The target was the DUF429 domain-containing protein from Candidatus Altarchaeales: MKFVGIDLAGITKHSTGFCILTISDFKGDKFAETKILNTDKEIIEEIKKAKPEIIAIDAPLSKGNRKCDYDLKIYGALPLTLKSMEILAERGIKISGELRKENFNVVEVFATATAKILGFHNKSREVEQKELIKVIKGIDKRLLKKDEIDAIFCAITAYLYYFSKTTEVGDETGKVIVPKI

The starting antibody Fv, numbered sequentially along each chain, was: VH: EVQLVESGGGLVQPGGSLRLSCAASGFNFRRYGMNWVRQAPGKGLEWVGEITPLIDGLTTHYAESVKGRFTISRDDSKNSLYLQMNSLKTEDTAVYYCARLDYITSGGYLTSYIFDPWGQGTTVTVSS VL: DIVMTQTPLSLSVTPGQPASISCKSSQSLVDSDGNTQLNWVLQKPGQSPQRLIYEASNRFSGVPDRFSGSGSGTDFTLKISRVEAEDVGVYYCMQSLDPYTFGQGTKLEIK

This is the structural model for those sequences.
């Protein structure tokens, strides 16, 4: 079975982290494949090829002043009152809407919160990757970019969500899925 | 200093229940898989079971000899590992160790696993 | 389950003489990445177990070089080139392929 994690960039950045997490039938090993994508078309095409059970997007999937952003401030959540967050939210809403029309299951996640809750967060991405190699296969061949590592945490959150190992933060203004504490 | 300290051992009658605890300190407990290993008097080591870290889904696996009777759990907020033992038998009499699953890397690659550290053990006696 | 069989179960050695311990697995311990999932563990009298050798032949830091491991597939050997008094204890082989099993142990004593 497969899970997709997306560290979505705003329009001005154009670089998006993308991860396919594959769970092996044998021993339940986790294999991650990561790449950098730029366009919404690329992202949607990769998802259609992968046919994931759950898609986790690190971007706001709703508008406005959201309770979840306040509740997650301890993990570094930013309010949608910032223009860059508004632009990111517009892209997130558009992509998630298109994916849901195709009957994909999409959840909003926060990669930094996942990394902190799981005990893997470090300001050095190299250190994060060295610890992740211990539990995830396929990510030990090169130094990964920040966006790729964040996409791995998004895909892990999708996996945990599928197996009911997450909780929901927020309310009808916006809901973010995080690992159970 | 990395430490594991077991507690909760004691004397219990066959068919009884007992809960063991393992307190962890000196490392990031939530990153690691945790294990129970037991040693009957005058006998060798026997793996009892494991619980994976949350990143691996908190999955549990058990030795056939204890499956359905023992339950492993963890509380990462308390840095604690637990073993709930039900329907105890005289053959469950042993010293019970908790052990951290440590990851071995070579040249930047995960290559194998080892138990390190081990706790001091706690004694469970199942007797009439 | 993967069965681990050790021989001998007991060994009495004159100080300064070599010791050799055999471990056989019921199936290959080579994983899909080509790594051998065989470890050696030592339990000294009155102590908790401690790590000794990983991947059949690699010593952990602090393990004296008189300890050497060898073997592949299903047949493994731990050798001590010159036994010292501090080497007394029970030696276990352990597989880490599916999930974990120990050999019966080999008790090393000084004559």
């Amino acid at each position: 079975m497969k899970f997709v994690g997306i560290d979505l960039a705003g329009i001005t950045k154009h670089s998006t982290g993308f991860c396919i997490l594959t769970i092996s039938d044998f021993k339940g090993d986790k294999f991650a494949e990561t790449k950098i994508l730029n366009t919404d078309k690329e992202i949607i095409e990769e998802i259609k090829k992968a046919k994931p059970e759950i898609i986790a997007i690190d971007a706001p999937l709703s508008k406005g002043n959201r309770k979840c952003d306040y509740d997650l401030k301890i993990y570094g959540a930013l309010p949608l009152t910032l223009k860059s967050m508004e632009i990111l939210a517009e892209r997130g809403i558009k992509i998630s809407g298109e994916l849901r029309k195709e009957n994909f299951n999409v959840v909003e996640v926060f990669a930094t919160a996942t990394a902190k809750i799981l005990g893997f967060h470090n300001k050095s991405r190299e250190v994060e990757q060295k610890e992740l190699i211990k539990v995830i296969k396929g990510i030990d061949k090169r130094l990964l970019k920040k966006d790729e590592i964040d996409a791995i945490f998004c895909a892990i959150t999708a996996y945990l969500y599928y197996f009911s190992k997450t909780t929901e933060v927020g309310d009808e203004t916006g809901k973010v899925i995080v690992p159970k504490i | 200093e990395v430490q594991l300290v077991e507690s909760g051992g004691g004397l219990v009658q066959p068919g009884g229940s007992l809960r063991l605890s393992c307190a962890a300190s000196g490392f990031n407990f939530r990153r690691y898989g945790m294990n129970w290993v037991r040693q009957a008097p005058g006998k060798g080591l026997e793996w009892v079971g494991e619980i994976t870290p949350l990143i691996d889904g908190l999955t549990t696996h058990y030795a056939e000899s204890v499956k359905g009777r023992f339950t492993i759990s963890r509380d990462d907020s308390k840095n604690s590992l637990y073993l709930q033992m039900n329907s105890l038998k005289t053959e469950d009499t042993a010293v019970y160790y908790c052990a951290r699953l440590d990851y071995i890397t070579s040249g930047g690659y995960l290559t194998s696993y080892i138990f390190d550290p081990w706790g001091q053990g706690t004694t469970v006696t199942v007797s009439s | 389950d993967i069965v681990m069989t050790q021989t001998p179960l007991s060994l009495s050695v004159t100080p300064g003489q070599p010791a050799s311990i055999s471990c056989k697995s019921s199936q290959s311990l080579v994983d899909s990445d080509g790594n051998t999932q065989l470890n050696w563990v030592l339990q000294k009298p009155g102590q908790s177990p401690q790590r000794l050798i990983y991947e059949a032949s690699n010593r952990f830091s602090g393990v004296p070089d008189r300890f050497s491991g060898s073997g592949s597939g299903t047949d493994f050997t731990l050798k001590i080139s010159r036994v010292e008094a501090e080497d007394v204890g029970v030696y276990y082989c352990m597989q880490s392929l599916d999930p974990y099993t120990f050999g019966q142990g080999t008790k090393l004593e000084i004559k």

All structures and binding outcomes here are computer predictions, not measurements.

The first variant put tryptophan in place of heavy Tyr103, a CDR-H3 residue that rested against target Lys134. The short version: likely no change in binding, so the starting design remained the incumbent. Tryptophan met the same lysine, suggesting that either aromatic ring could cover its hydrocarbon stem.

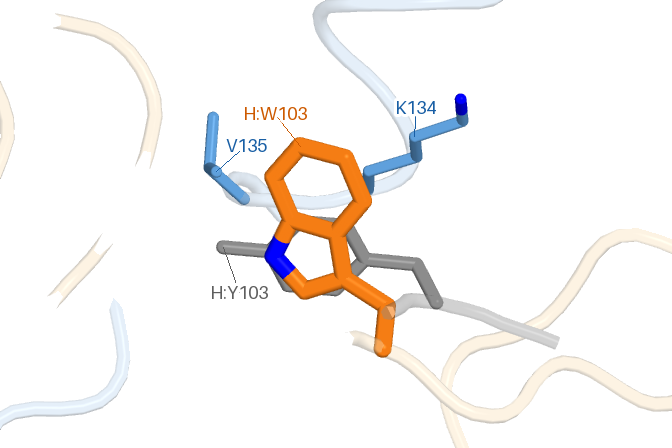
Heavy Tyr103 (gray) to tryptophan (orange), with target Lys134 and Val135 (blue). These views use one predicted model apiece and draw its polar contacts as dashes; the discussion ignores those that don't recur across predictions.

Next came leucine in place of heavy Arg31 in CDR-H1. The arginine formed a salt bridge with target Glu131, lay against target Phe120 and hydrogen-bonded to the backbone of target Gly119. Leucine here: a far worse predicted binder. No reliable bound structure emerged, though losing both polar interactions may have contributed.

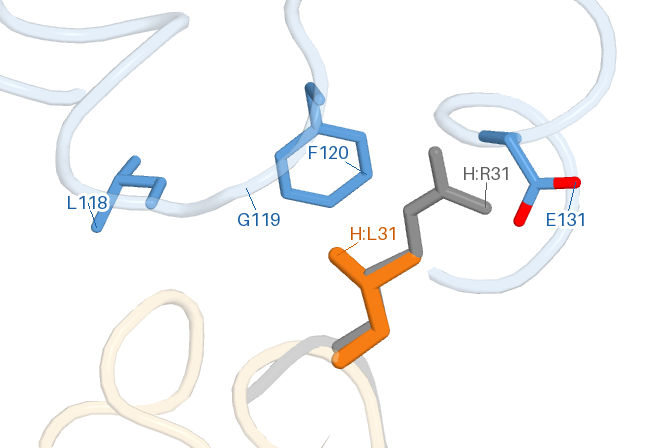
Heavy Arg31 to leucine, with target Gly119, Phe120 and Glu131.

Tyrosine in place of heavy Arg31 put the same contacts at stake. Introduced into this binder, it was a large setback for predicted binding. Its placement was uncertain, but a rigid, neutral ring was presumably a poor stand-in for a flexible, positive side chain.

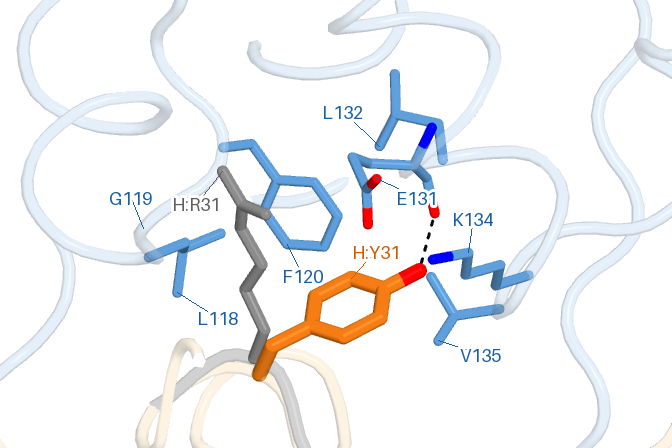
Heavy Arg31 to tyrosine, with target Phe120, Glu131 and Lys134.

In CDR-H2, tyrosine went in place of heavy Leu54, which touched target Leu118. This mutation was predicted to strongly disfavor binding. The ring may have been too bulky for that hydrophobic contact, although there was no trustworthy complex to check.

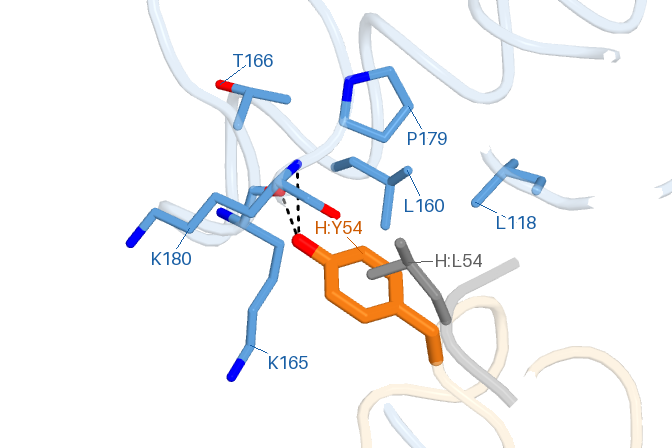
Heavy Leu54 to tyrosine, with target Leu118, Lys165 and Pro179.

Phenylalanine in place of heavy Arg30 changed a CDR-H1 residue that hydrogen-bonded to the backbone of target Ile117 and lay along target Leu118 and Gly119. What happened to predicted binding was that it fell sharply. The antibody could not be placed with confidence, plausibly because a phenyl ring cannot donate hydrogen bonds to backbone carbonyls as arginine can.

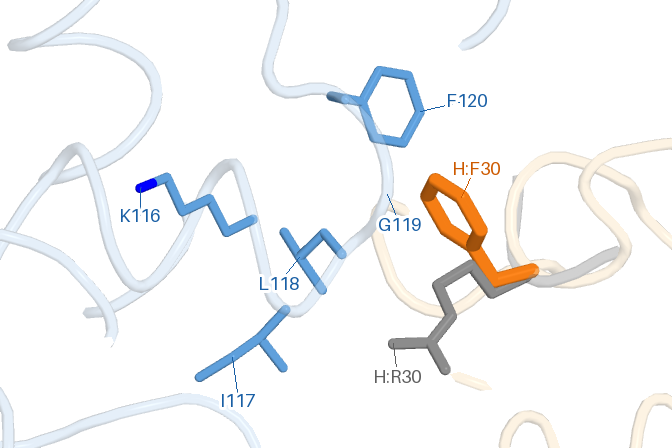
Heavy Arg30 to phenylalanine, overlaid on the earlier design's pose, with target Ile117, Leu118 and Gly119.

Valine went in place of heavy Leu110, which only grazed target Ile133 and Lys134 from CDR-H3. There was reason to expect stronger binding, and this variant became the incumbent. Valine settled against target Lys134 while heavy Tyr103 left it, and heavy Arg31 traded its hydrogen bond to target Gly119 for packing. These mixed changes did not clearly explain the gain.

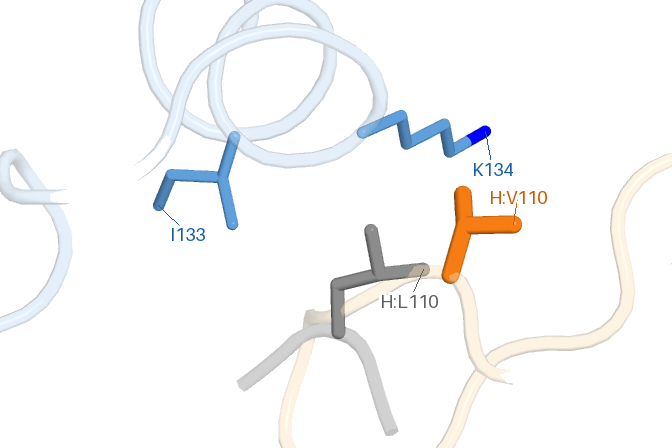
Heavy Leu110 to valine, with target Ile133 and Lys134.

Then came tyrosine in place of heavy Gly57, whose backbone in CDR-H2 hydrogen-bonded to target Lys165. In short, binding was likely much worse. Tyrosine lay against target Tyr159 and Lys165, but the glycine's hydrogen bond was gone. Fitting the large ring may have strained the loop, a cost that added contacts would not reveal.

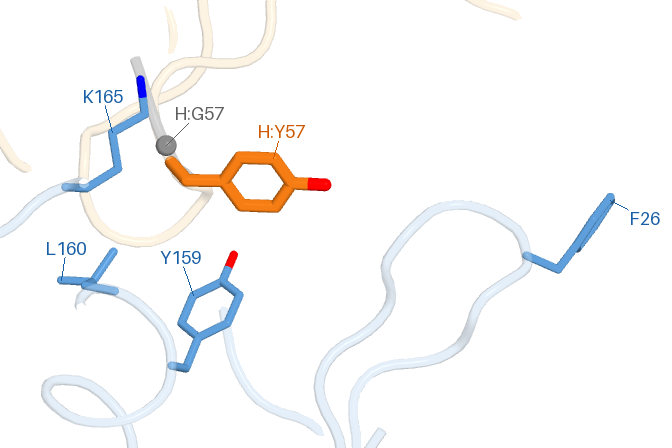
Heavy Gly57 to tyrosine, with target Tyr159 and Lys165.

Asparagine was tried in place of heavy Arg31, which now touched target Gly119 and Phe120 and still paired with target Glu131. The prediction: a far worse binder. No dependable arrangement was found, and the short, neutral amide probably reproduced neither arginine's packing nor its charge pairing.

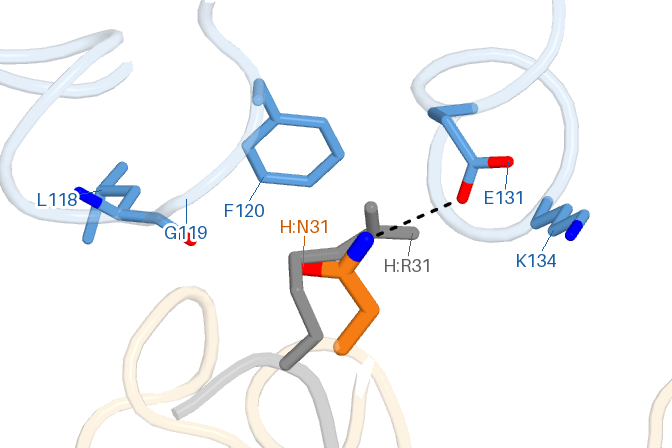
Heavy Arg31 to asparagine, with target Gly119, Phe120 and Glu131.

Valine in place of heavy Arg31 started from those same contacts. In this binder it was a predicted setback, though not a drastic one. Valine kept the packing against target Gly119 and Phe120, which may have partly offset the missing salt bridge.

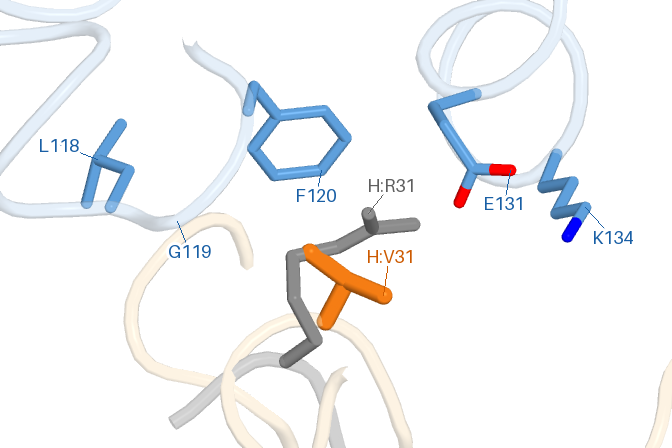
Heavy Arg31 to valine, with target Gly119, Phe120 and Glu131.

Tryptophan went in place of heavy Ile55 in CDR-H2. The isoleucine nestled among target Leu118, Phe120 and Ile156, and its backbone hydrogen-bonded to target Tyr159. Within this part of the interface, tryptophan heavily disfavored modelled binding. The variant had no convincing docked position, and the likeliest reading was that the indole overfilled a hydrophobic pocket.

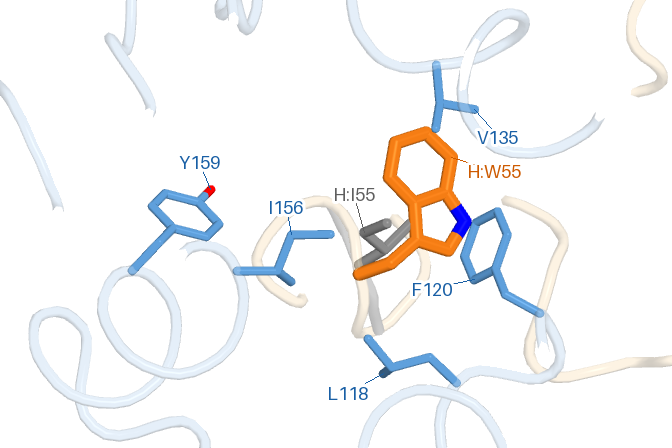
Heavy Ile55 to tryptophan, with target Leu118, Phe120 and Ile156.

The next variant combined threonine in place of heavy Asn28, in CDR-H1, with leucine in place of heavy Gly57. The asparagine had hydrogen-bonded to the backbone of target Gly119, and the glycine's backbone to target Lys165. Predicted binding went up a great deal, and both mutations joined heavy Val110 in the new incumbent.

Threonine rested on target Gly119, while leucine reached target Tyr159, Phe163 and Lys165. Heavy Leu54 also exchanged target Pro179 for target Lys165. Leucine may have fitted this largely aromatic surface more comfortably than tyrosine had, but neither mutation was tested alone, so the credit belonged to the pair.

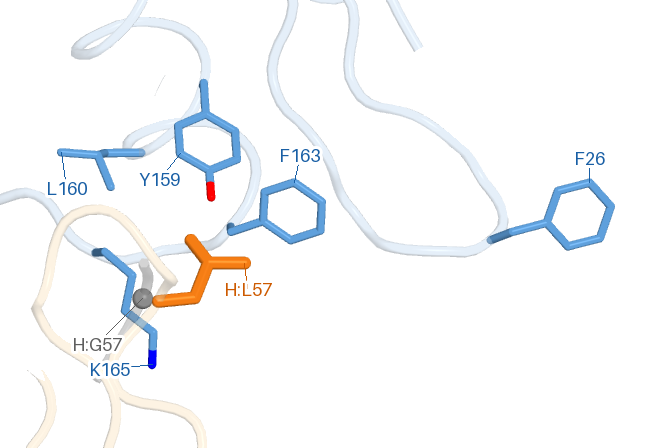
Heavy Gly57 to leucine, with target Tyr159, Phe163 and Lys165.

Tyrosine followed in place of heavy Ile55, which by then touched target Phe120, Val135 and Ile156 and kept its backbone hydrogen bond to target Tyr159. There was reason to expect weaker binding. Tyrosine contacted target Leu118, Phe120 and Val135 but lost target Ile156 and the hydrogen bond, suggesting that a flat ring sat less well in the pocket.

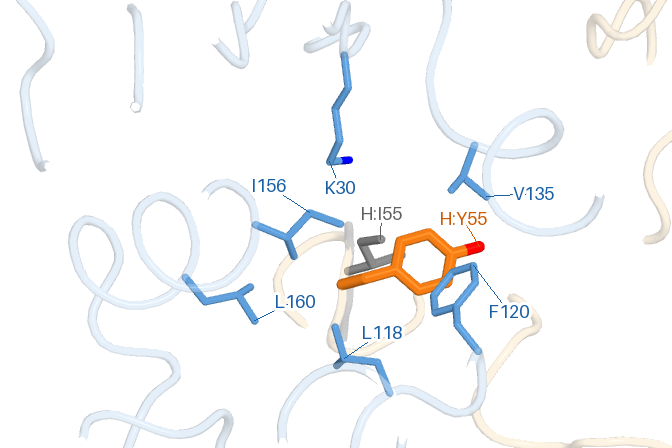
Heavy Ile55 to tyrosine, with target Leu118, Phe120, Val135 and Ile156.

Aspartate in place of heavy Ile55, in that same pocket, came together with glycine in place of light Ser32, a CDR-L1 residue that just brushed target Lys27. The short version for the pair: likely far worse binding. No reliable complex was obtained. Burying a charge among hydrophobic residues was the more obvious suspect, but the light-chain mutation could not be cleared.

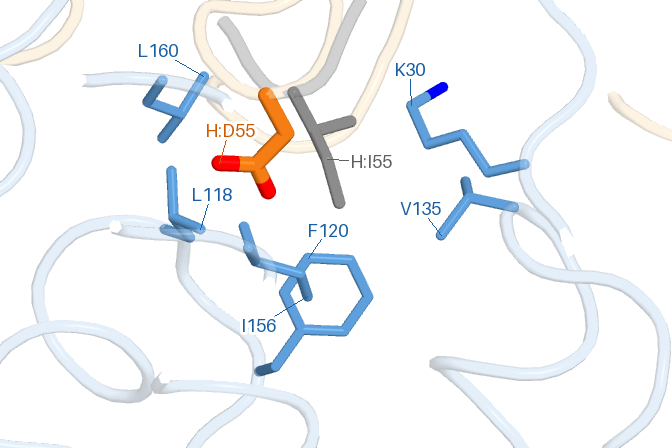
Heavy Ile55 to aspartate, overlaid on the earlier design's pose, with target Phe120, Val135 and Ile156.

Isoleucine went in place of heavy Arg31, which still lay against target Gly119 and Phe120 and bridged to target Glu131. The computed result: about the same binding, so the incumbent kept its arginine. Isoleucine held on to target Gly119 and Phe120, and heavy Tyr32 gained a hydrogen bond to target Lys134, perhaps making up for the salt bridge. Leucine and valine had been tried in earlier incumbents, so either side-chain shape or the surrounding mutations could explain why they fared worse.

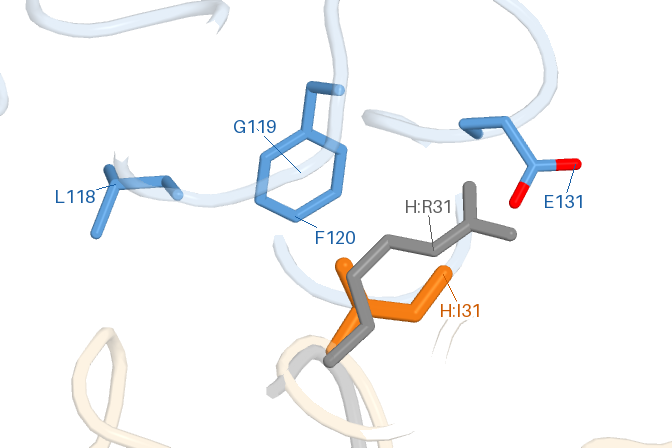
Heavy Arg31 to isoleucine, with target Gly119, Phe120 and Glu131.

Leucine in place of heavy Val110, which leaned on target Lys134, restored the starting residue. Reintroduced into this binder, it was a predicted improvement and gave the new incumbent. Leucine now made real contact with the lysine it had once only grazed. Since valine did too, the contacts did not explain the reversal, and the preference probably depended on the intervening mutations at heavy positions 28 and 57.

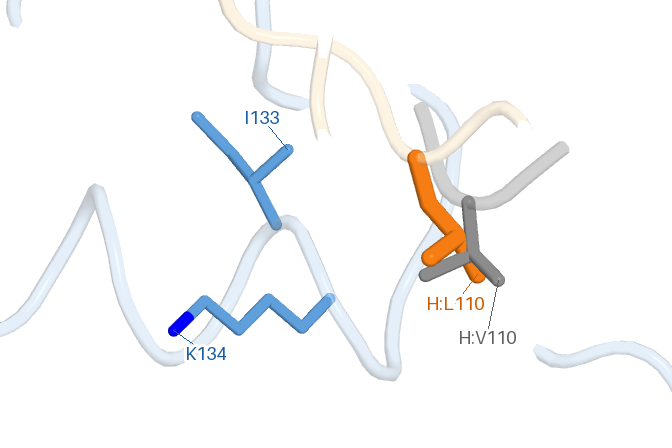
Heavy Val110 to leucine, with target Ile133 and Lys134.

Glycine in place of heavy Ile55 removed a side chain that sat among target Leu118, Phe120, Val135 and Ile156. At this site it was predicted to disfavor binding severely. Glycine only skimmed target Lys30, Leu118, Tyr159 and Leu160, presumably leaving the pocket empty. Heavy Arg31 also lost a regained hydrogen bond to target Gly119 and came close to the like-charged target Lys134.

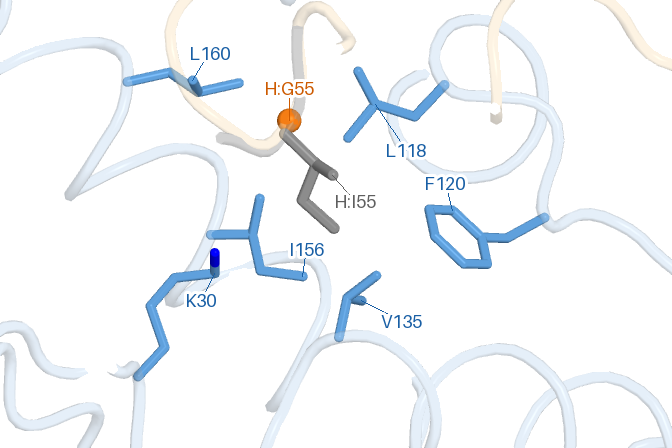
Heavy Ile55 to glycine, with target Leu118, Phe120, Val135 and Ile156.

Serine in place of heavy Thr28, which rested on target Gly119, was paired with tyrosine in place of the pocket residue heavy Ile55. There was reason to expect much weaker binding. Serine hardly reached target Gly119, and tyrosine again missed target Ile156, despite making a backbone hydrogen bond to target Lys30. Heavy Arg30 also lost a hydrogen bond to the backbone of target Lys116. Tyrosine probably contributed, given its earlier showing, but serine's share could not be separated.

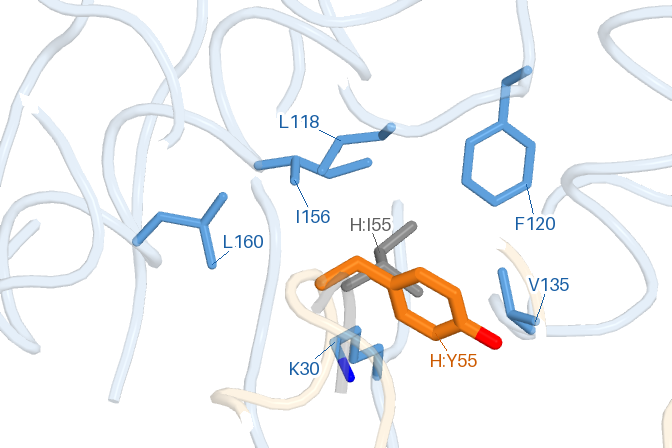
Heavy Ile55 to tyrosine, with target Lys30, Phe120 and Ile156.

The best design overall was the incumbent with heavy Leu110 restored. It differed from the start only by heavy Thr28 and Leu57, and was predicted to bind far better, with a confidently modelled interface.

Its sequence was: VH: EVQLVESGGGLVQPGGSLRLSCAASGFTFRRYGMNWVRQAPGKGLEWVGEITPLIDLLTTHYAESVKGRFTISRDDSKNSLYLQMNSLKTEDTAVYYCARLDYITSGGYLTSYIFDPWGQGTTVTVSS VL: DIVMTQTPLSLSVTPGQPASISCKSSQSLVDSDGNTQLNWVLQKPGQSPQRLIYEASNRFSGVPDRFSGSGSGTDFTLKISRVEAEDVGVYYCMQSLDPYTFGQGTKLEIK

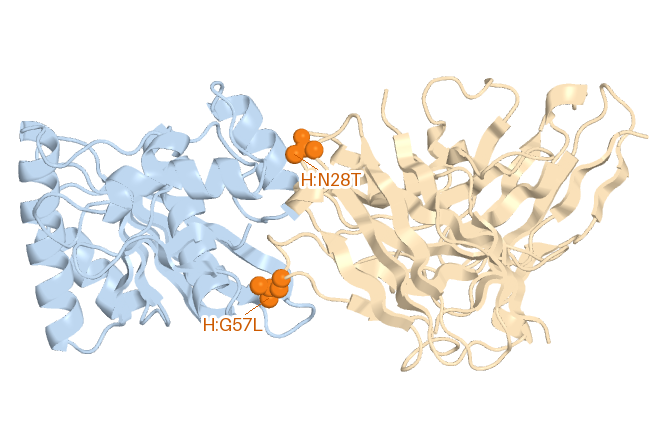
The final complex, with the target pale blue, the binder pale orange, and heavy Thr28 and Leu57 as orange spheres.

For this target, the predictions favored branched aliphatic side chains in CDR-H2: heavy Ile55 among target Leu118, Phe120, Val135 and Ile156, and heavy Leu54 against target Leu118 and Lys165. They also favored heavy Leu57 on target Tyr159 and Phe163, in combination with heavy Thr28 on target Gly119.

Around that core, the preferred design used heavy Arg30 to hydrogen-bond to the target backbone and heavy Arg31 to pack on target Phe120 and pair with target Glu131, although isoleucine matched heavy Arg31 in one background. Heavy Tyr103 and Leu110 covered target Lys134, with tryptophan tolerated at the former and the choice of leucine or valine at the latter depending on context. Salt bridges from heavy Asp56 to target Lys30 and from light Asp33 to target Lys137 persisted but were never tested.

The predictions argued against aromatic rings at heavy positions 30, 31, 54, 55 and 57, against leucine, asparagine or valine at heavy 31, and against emptying the pocket around heavy 55 or, probably, putting a charge in it.